# Mutations in a minibinder against an HRDC domain-containing protein

The starting design was a helical minibinder of 76 residues, directed at an HRDC domain-containing protein from Chloroflexota. All structures and binding effects described here were inferred by computation, not observed in experiments.

Target sequence (possibly one domain of the protein): MTDALIEIRRVPLPGKEFILSEGVKKSLDATGKSGIVTSTSASSHLQTRDVTTAITGLTLSEVTELESSILNSPEAQSRLMALEELSVKVTYQTLIILAPPENTDMGKAQYINRRYLKAKRGQSQLLIEALLEWREKFNKKPMVTRPLASDLDIVRITSPIETLEELAGNISTINTDPDHKKNRDAVSELTASGFQTNSRIIYRV

Starting binder sequence: SDVADLFSNFFIVILDPFDEEDIDLREAFMEFLDEGGGDDDDLIEFVLENANESQREELLEYLKIYGADDLVERLR

In silico complex, binder last:
């Protein structure tokens, strides 16, 4: 049973986005696992983007095995060090899947929308429950995850998106649809702060 | 401006979306922008008022990477 994914977020050094993007695609291929690479855009005219790899279809045991394989492979270590040298910042997360995406065609998806919600202190389980209830109102149900270990008050909602029109519609429903007001209010009451990104899928295996 | 672009890049892209304090700082920055933002001095003041020690140290390293040594001195 797959119940986890690894997410590696890298912010490229100035001028290094393409080189980094190509390197992360090769790094994903080397794992032999399923996954995607996405690139987000900053609003800055510096045009810096993070480049995020999601390694999917994993059990927690397979996460451990992948970590062990890296520890035992000087070649893998060298590849990862080269990627780090192209990056301003690298973060790793193991995410636990609380609910999978449903009614989604990943082959047609072009974007990944990621919403990060920080629960108010002591409210993370209630926030998760409210989000699991709210997702049931959508035909295309987003994935709900939380970090395995770090910053356990964060809940992450991930929506594969086919078109920007779809994204705009989802945002409109989330923010303004009166039929969703009770869900919106419940989540808002439990949430301290939030952030969202939309990224383009640039590679999949 | 160059300062505004550097700070926007930091707050929107560099900050860790899985760090609870980084999420709070990013939200504060978005509110600062919604209120009209400000000039370079207002951005410096925003950082001094809202960033914790770890976030400030990260910003200083980022500014060094981007060659903004004068801003590093103003935030020290």
């Amino acid at each position: 049973m797959t119940d986890a994914l690894i997410e590696i977020r890298r912010v490229p050094l100035p001028g290094k986005e393409f080189i980094l993007s190509e390197g992360v695609k090769k790094s994903l291929d080397a794992t032999g696992k399923s996954g995607i690479v996405t690139s987000t855009s900053a609003s800055s005219h510096l045009q810096t983007r993070d480049v995020t790899t999601a390694i999917t279809g994993l059990t927690l045991s397979e996460v451990t095995e992948l970590e062990s394989s890296i520890l035992n492979s000087p070649e893998a270590q060298s590849r990862l060090m080269a990627l780090e040298e192209l990056s301003v910042k690298v973060t790793y997360q193991t995410l636990i899947i609380l609910a999978p995406p449903e009614n989604t065609d990943m082959g047609k998806a072009q974007y990944i929308n990621r919403r990060y919600l920080k629960a108010k202190r002591g409210q993370s389980q209630l926030l998760i429950e409210a989000l699991l209830e709210w997702r049931e109102k959508f035909n295309k149900k987003p994935m709900v995850t939380r970090p395995l270990a770090s910053d356990l008050d964060i809940v992450r909602i991930t929506s594969p998106i086919e078109t920007l029109e779809e994204l705009a519609g989802n945002i409109s429903t989330i923010n303004t649809d009166p039929d969703h007001k009770k869900n919106r209010d419940a989540v808002s009451e439990l949430t301290a702060s939030g952030f969202q990104t939309n990224s383009r899928i640039i590679y999949r295996v | 401006s160059d300062v505004a672009d550097l700070f926007s890049n930091f707050f929107i892209v560099i900050l860790d979306p899985f760090d609870e304090e980084d999420i709070d700082l990013r939200e504060a920055f978005m509110e600062f922008l919604d209120e009209g933002g400000g000039d370079d001095d207002d951005l410096i003041e925003f950082v001094l008022e809202n960033a914790n020690e770890s976030q400030r140290e990260e910003l200083l390293e980022y500014l060094k990477i981007y060659g903004a040594d004068d801003l590093v001195e103003r935030l020290r």

At the end of binder helix 1, Val13 and Ile14 made backbone hydrogen bonds to the target's strand residues Arg9 and Lys89. The following loop laid Pro17 and Phe18 against target Tyr116 and its neighbours. Helix 2 ran past target Lys118, Ser193 and Phe195, while helix 4 met target Pro14, Val88 and Lys89.

Each design below mutated the binder and was compared with the baseline, meaning the best design up to that point.

## 1. D16H

D16H gave a predicted loss. In the binder's loop, Asp16 had only grazed target Arg9, Lys89 and Thr91, whereas histidine rested against Thr91 and Gln93. A negative charge near two basic residues may have been worth more than the added contact.

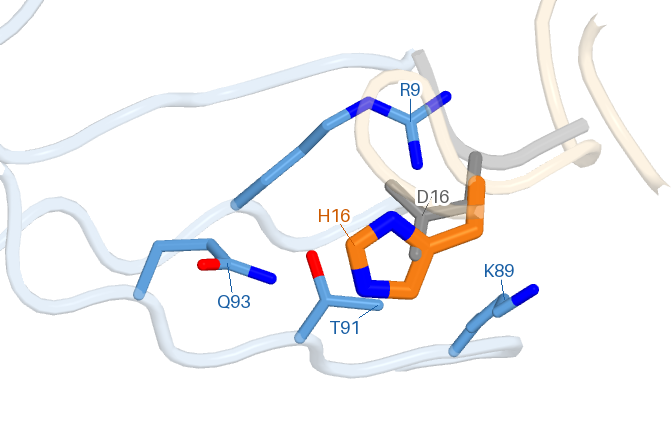
D16H with target Arg9, Lys89, Thr91 and Gln93, showing the old side chain in gray, the new one in orange and target residues in blue. Only one of the repeated predictions is pictured each time, with dashes for its possible hydrogen bonds; the text counts only contacts that most of the models share.

## 2. D16Y and P17V

Together, D16Y and P17V were predicted to be very harmful. Binder Pro17 had lain against target Arg9, Tyr116 and Phe195, but the variant could not be placed reliably. Removing both an acid and a rigid proline may have unsettled the loop, although their effects could not be separated.

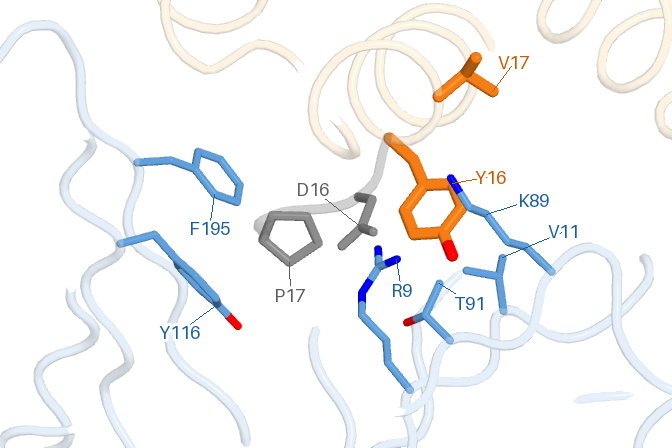
D16Y and P17V overlaid on the baseline pose, near target Arg9, Lys89, Tyr116 and Phe195.

## 3. F18D and R26D

A large predicted loss followed F18D and R26D. Binder Phe18 had nestled among target Gln93, Leu95, Tyr116, Pro147, Ile154 and Arg156, and binder Arg26 had leaned on target Phe195. No dependable binding arrangement emerged for the variant. Short, charged aspartates probably suited these largely nonpolar surfaces poorly, but neither was tested alone.

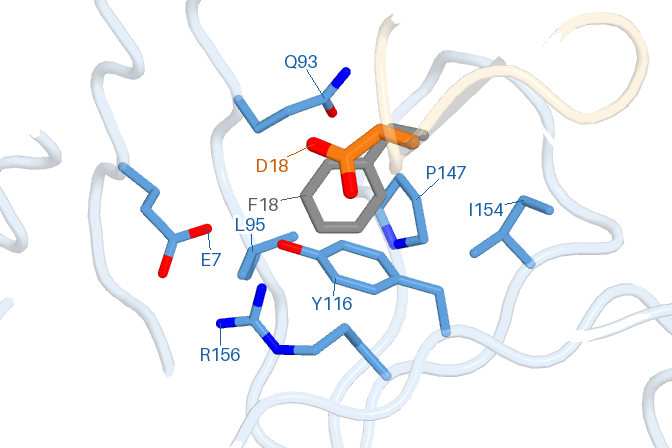
F18D overlaid on the baseline pose, among target Leu95, Tyr116, Pro147, Ile154 and Arg156.

## 4. D5Q

D5Q was predicted to be harmless, with no clear gain. Asp5, on binder helix 1, had no consistent target partner, and glutamine merely brushed the target's loop at His45 and Gln47. Such light contact apparently counted for little, and the mutation was not kept.

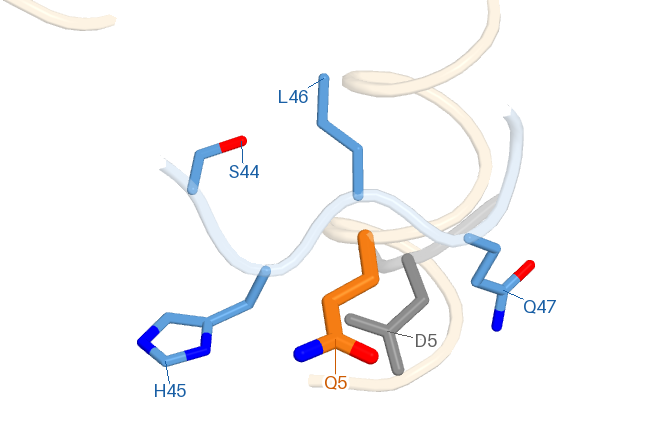
D5Q beside target Ser44, His45, Leu46 and Gln47.

## 5. E27I

With E27I, predicted binding was essentially unchanged. Glu27, on binder helix 2, had touched target Ser193 and hydrogen-bonded to the backbone of Gly194. Isoleucine kept only the Ser193 contact, suggesting that the hydrogen bond offered little net benefit. The baseline stood.

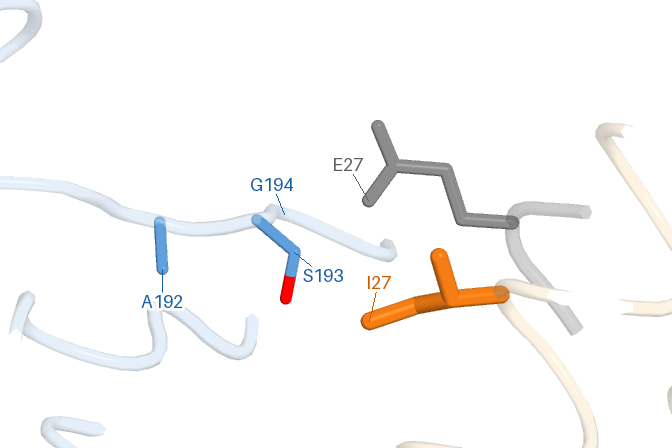
E27I beside target Ala192, Ser193 and Gly194.

## 6. V13E

V13E brought neither a predicted gain nor a loss. This helix 1 position kept its backbone bond to target Arg9 but exchanged target Val11 and Thr48 for Leu46 and Gln47, hydrogen-bonding to the latter's backbone. Binder Leu15 and Glu20 also gained backbone bonds to target Arg9 and Asp151, respectively. The changes seemed to cancel, and valine stayed.

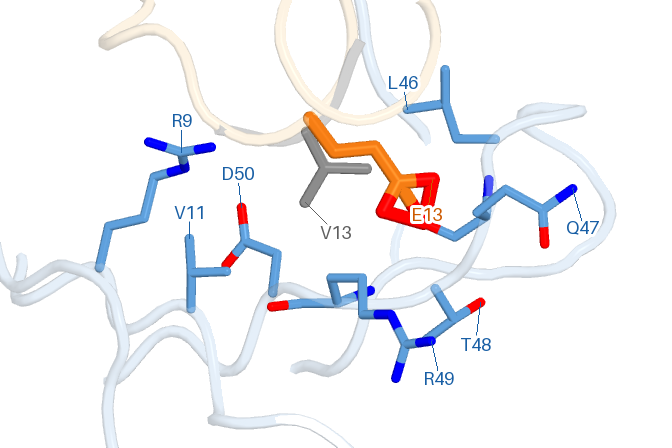
V13E with target Arg9, Val11, Leu46, Gln47 and Thr48.

## 7. D24L and E58K

The pair D24L and E58K produced a large predicted loss. Binder Asp24 on helix 2 and Glu58 on helix 4 had formed salt bridges with target Lys118 and Lys89, respectively. The variant's placement was uncertain, but neither replacement could pair with a lysine, a likely reason for their joint cost.

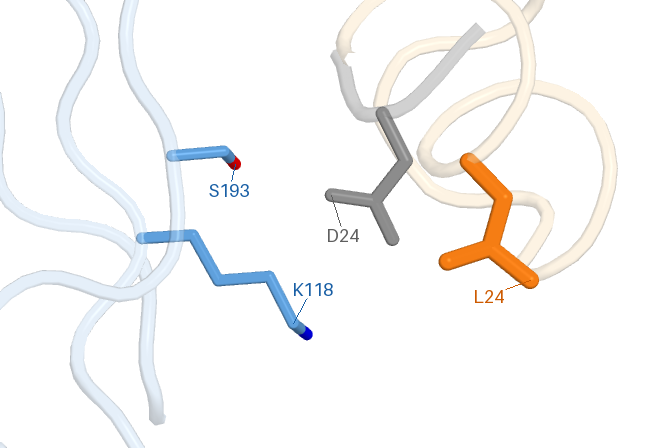
D24L beside target Lys118 and Ser193.

## 8. I14V and E20S

The pair I14V and E20S produced a predicted gain and became the baseline. Binder Val14 kept the backbone bond to target Lys89 but lost isoleucine's contact with Val11. On helix 2, binder Glu20 had sat close to the target's acidic Asp151 and Asp153. Serine gave up a hydrogen bond to the Asp153 backbone, made one to target Lys118 and touched Leu152. Relief of charge repulsion was a plausible explanation, though neither mutation could be credited alone.

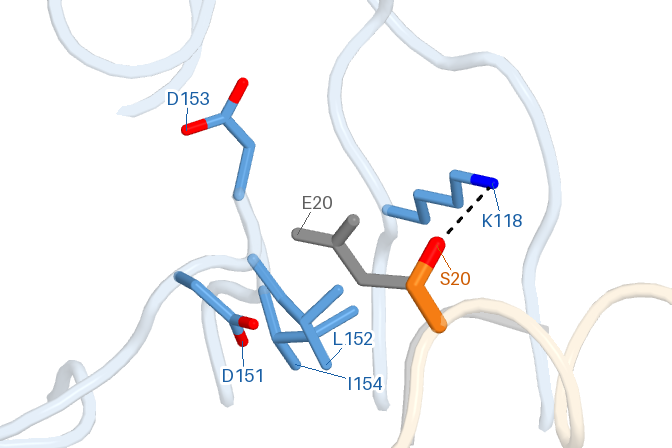
E20S with target Lys118, Asp151, Leu152, Asp153 and Ile154.

## 9. L15P

L15P was predicted to be harmful. The loop position kept its backbone bond to target Arg9, but binder Val13 lost contact with target Val11, and binder Val14 lost its bond to target Lys89. Proline restricts the backbone and may have pulled the preceding residues out of alignment.

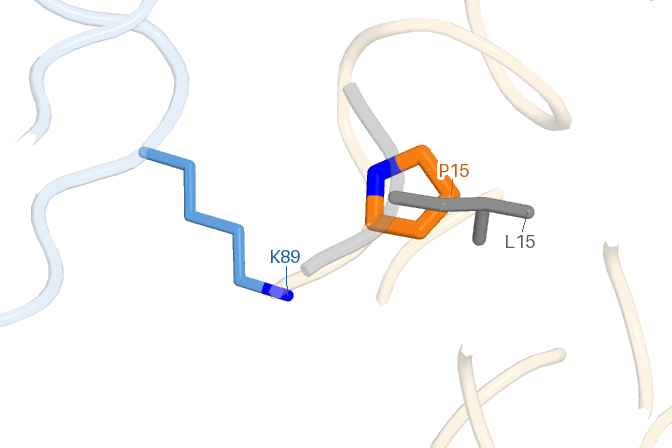
L15P near target Lys89.

## 10. E27M

E27M was predicted to be helpful and was carried forward. Methionine only skimmed target Ser193 and Gly194, giving up glutamate's hydrogen bond, while binder Ser20 gained contact with target Asp151. These contacts did not readily explain the gain. Charge removal alone seemed insufficient, since isoleucine had been neutral on the earlier baseline.

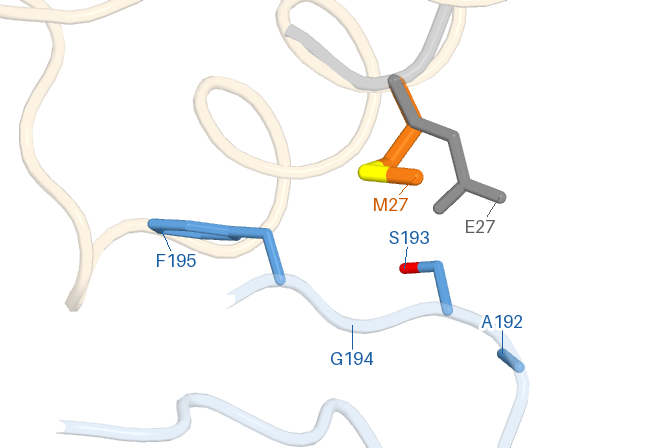
E27M beside target Ala192, Ser193, Gly194 and Phe195.

## 11. N9Y and D19K

Combining N9Y with D19K led to a predicted loss. On binder helix 1, Asn9 had touched target Leu46 and Thr48, whereas tyrosine met Val11 and Thr48. In the binder's loop, Asp19 had sat near the like-charged target Asp151, which lysine scarcely reached. Any electrostatic relief was apparently outweighed, but the cost could not be assigned to either mutation.

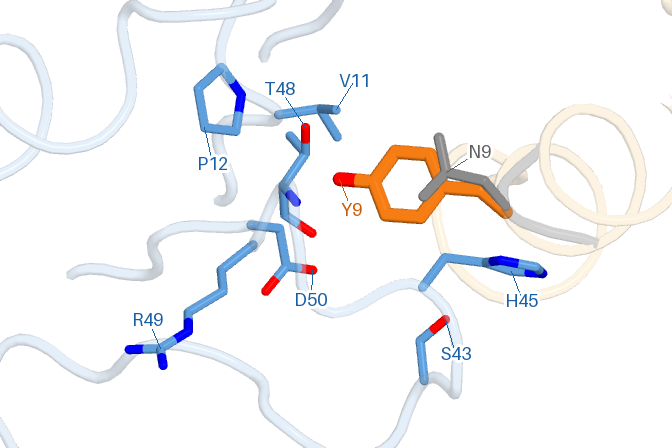
N9Y with target Val11, Pro12, His45 and Thr48.

## 12. R26M

A predicted gain came with R26M, which joined the baseline. Both side chains reached from helix 2 to target Phe195, but uncharged, flexible methionine may have suited that nonpolar ring better. Elsewhere, binder Asn9 gained packing and a hydrogen bond with target Gln47, and binder Val13 reached target Asp50. Binder Pro17 left target Arg9 and Phe195, and binder Ile23 left target Ile154, so the effect was not necessarily local.

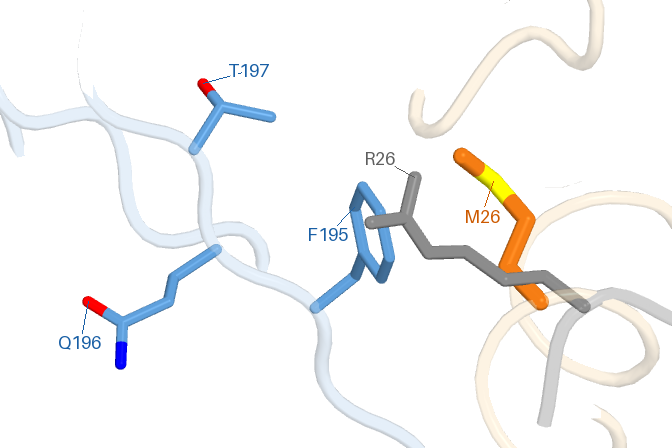
R26M beside target Phe195, Gln196 and Thr197.

## 13. V14S

V14S resulted in a predicted loss. Binder Val14 by then made backbone bonds to target Arg9 and Lys89, and serine kept only the latter. A branched, nonpolar side chain may have helped hold the end of helix 1 in position for these bonds.

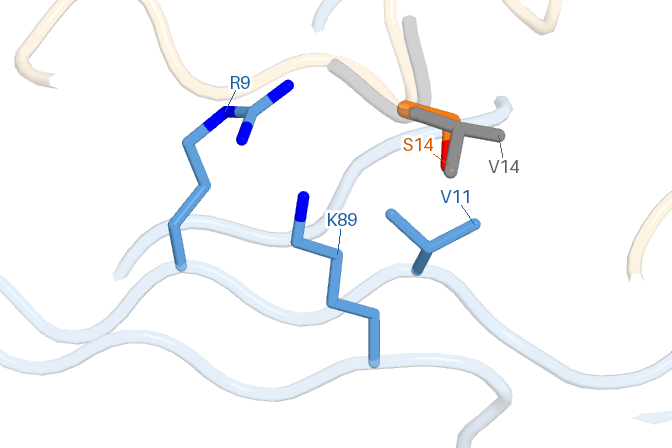
V14S with target Arg9, Val11 and Lys89.

## 14. D24Q

D24Q was predicted to be very harmful. Binder Asp24 had supplied a salt bridge to target Lys118 and a hydrogen bond to Ser193, but glutamine hardly met either residue. Binder Asn9 also lost target Gln47, and binder Asp16 lost its packing against target Thr91. This single mutation suggested that the acid anchored helix 2 in a way that a neutral amide could not.

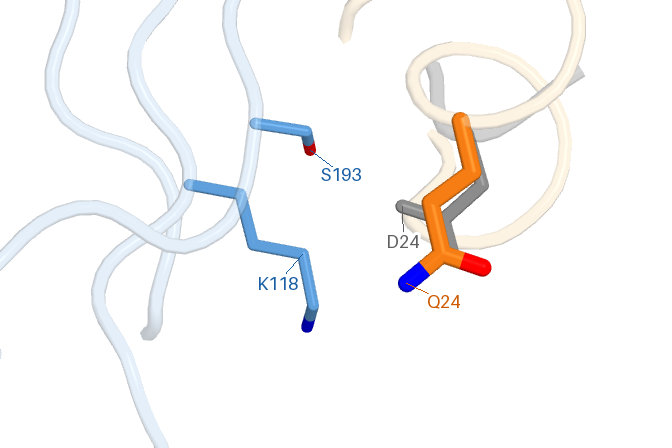
D24Q beside target Lys118 and Ser193.

## 15. D16H

On the current baseline, D16H gave a large predicted loss. Binder Asp16 had rested on target Thr91. Histidine kept that contact and added packing and a hydrogen bond with target Gln93, so the contacts did not explain the result. As in design 1, the missing negative charge was a possible cause.

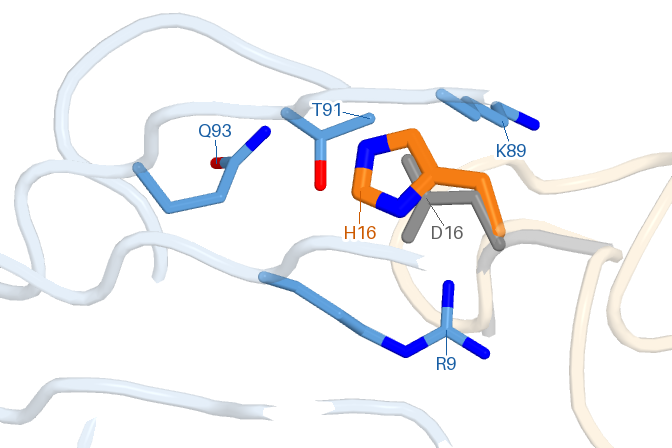
D16H with target Arg9, Lys89, Thr91 and Gln93.

## 16. D5Y and Y62T

D5Y and Y62T were jointly predicted to be harmful. Binder Tyr5 settled against target Gln47, which aspartate had only brushed. On helix 4, position 62 traded a glancing contact with target Thr48 for one with Val88. Binder Tyr66 gained a bond to the backbone of target Pro12, but binder Val13 and Asp16 lost target Asp50 and Thr91, respectively. The pair may have shifted how the binder sat.

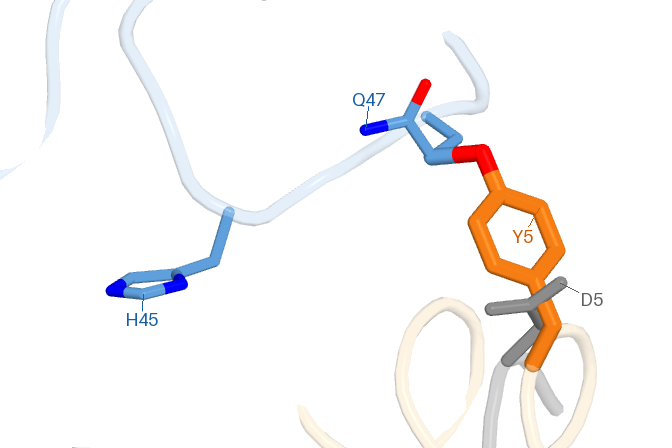
D5Y beside target His45 and Gln47.

## 17. P17F

P17F caused a large predicted loss. Binder Pro17 had lain against target Tyr116, and with phenylalanine no trustworthy complex was obtained. Together with design 2, this suggested that the loop relied on proline's compact, constrained ring.

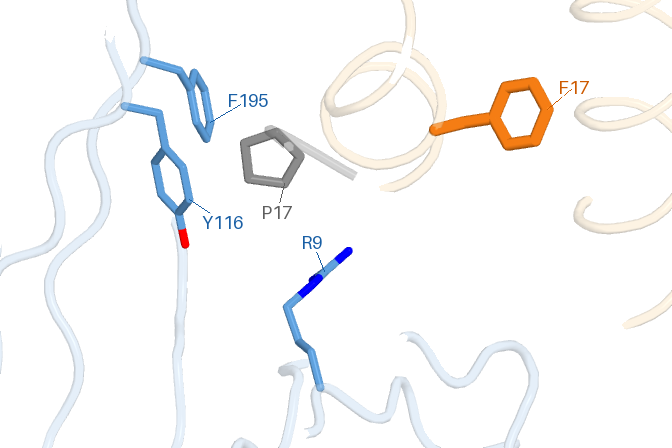
P17F overlaid on the baseline pose, near target Arg9, Tyr116 and Phe195.

## The final design and what the target wants

Design 12 was the best overall. It carried I14V, E20S, R26M and E27M, and showed a large predicted gain over the start, with a confidently modelled interface.

Final binder sequence: SDVADLFSNFFIVVLDPFDSEDIDLMMAFMEFLDEGGGDDDDLIEFVLENANESQREELLEYLKIYGADDLVERLR

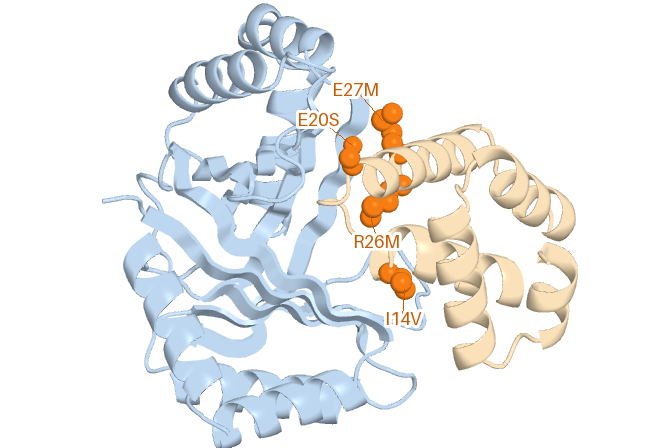
The whole final complex, with the target in pale blue, the binder in pale orange and side chains that differ from the start as orange spheres.

The predictions favored a binder whose residues 13 to 15 offered backbone hydrogen bonds to target Arg9 and Lys89. Binder position 13 accepted valine or glutamate, while position 14 did better with valine than serine. The preferred loop had an acid at 16, proline at 17 against target Tyr116, and phenylalanine at 18 among target Leu95, Pro147 and Ile154.

On helix 2, the predictions favored Asp24 paired with target Lys118, and methionines at 26 and 27 by target Phe195 and Ser193. Small, neutral Ser20 appeared to suit the region around target Asp151, though it was tested only alongside I14V. The best design also kept nonpolar Ile23 against target Tyr116 and Phe195, Glu58 paired with target Lys89, and Ile65 and Tyr66 on target Pro14.

The computed results argued against proline at binder position 15, replacing Pro17 and removing the acids at 16 or 24. On the weaker evidence of paired mutations, they also discouraged aspartates at 18 and 26 and a charge reversal at 58. Added contacts alone did not ensure a predicted gain, and matching the target's charges while preserving the loop's shape appeared to matter more.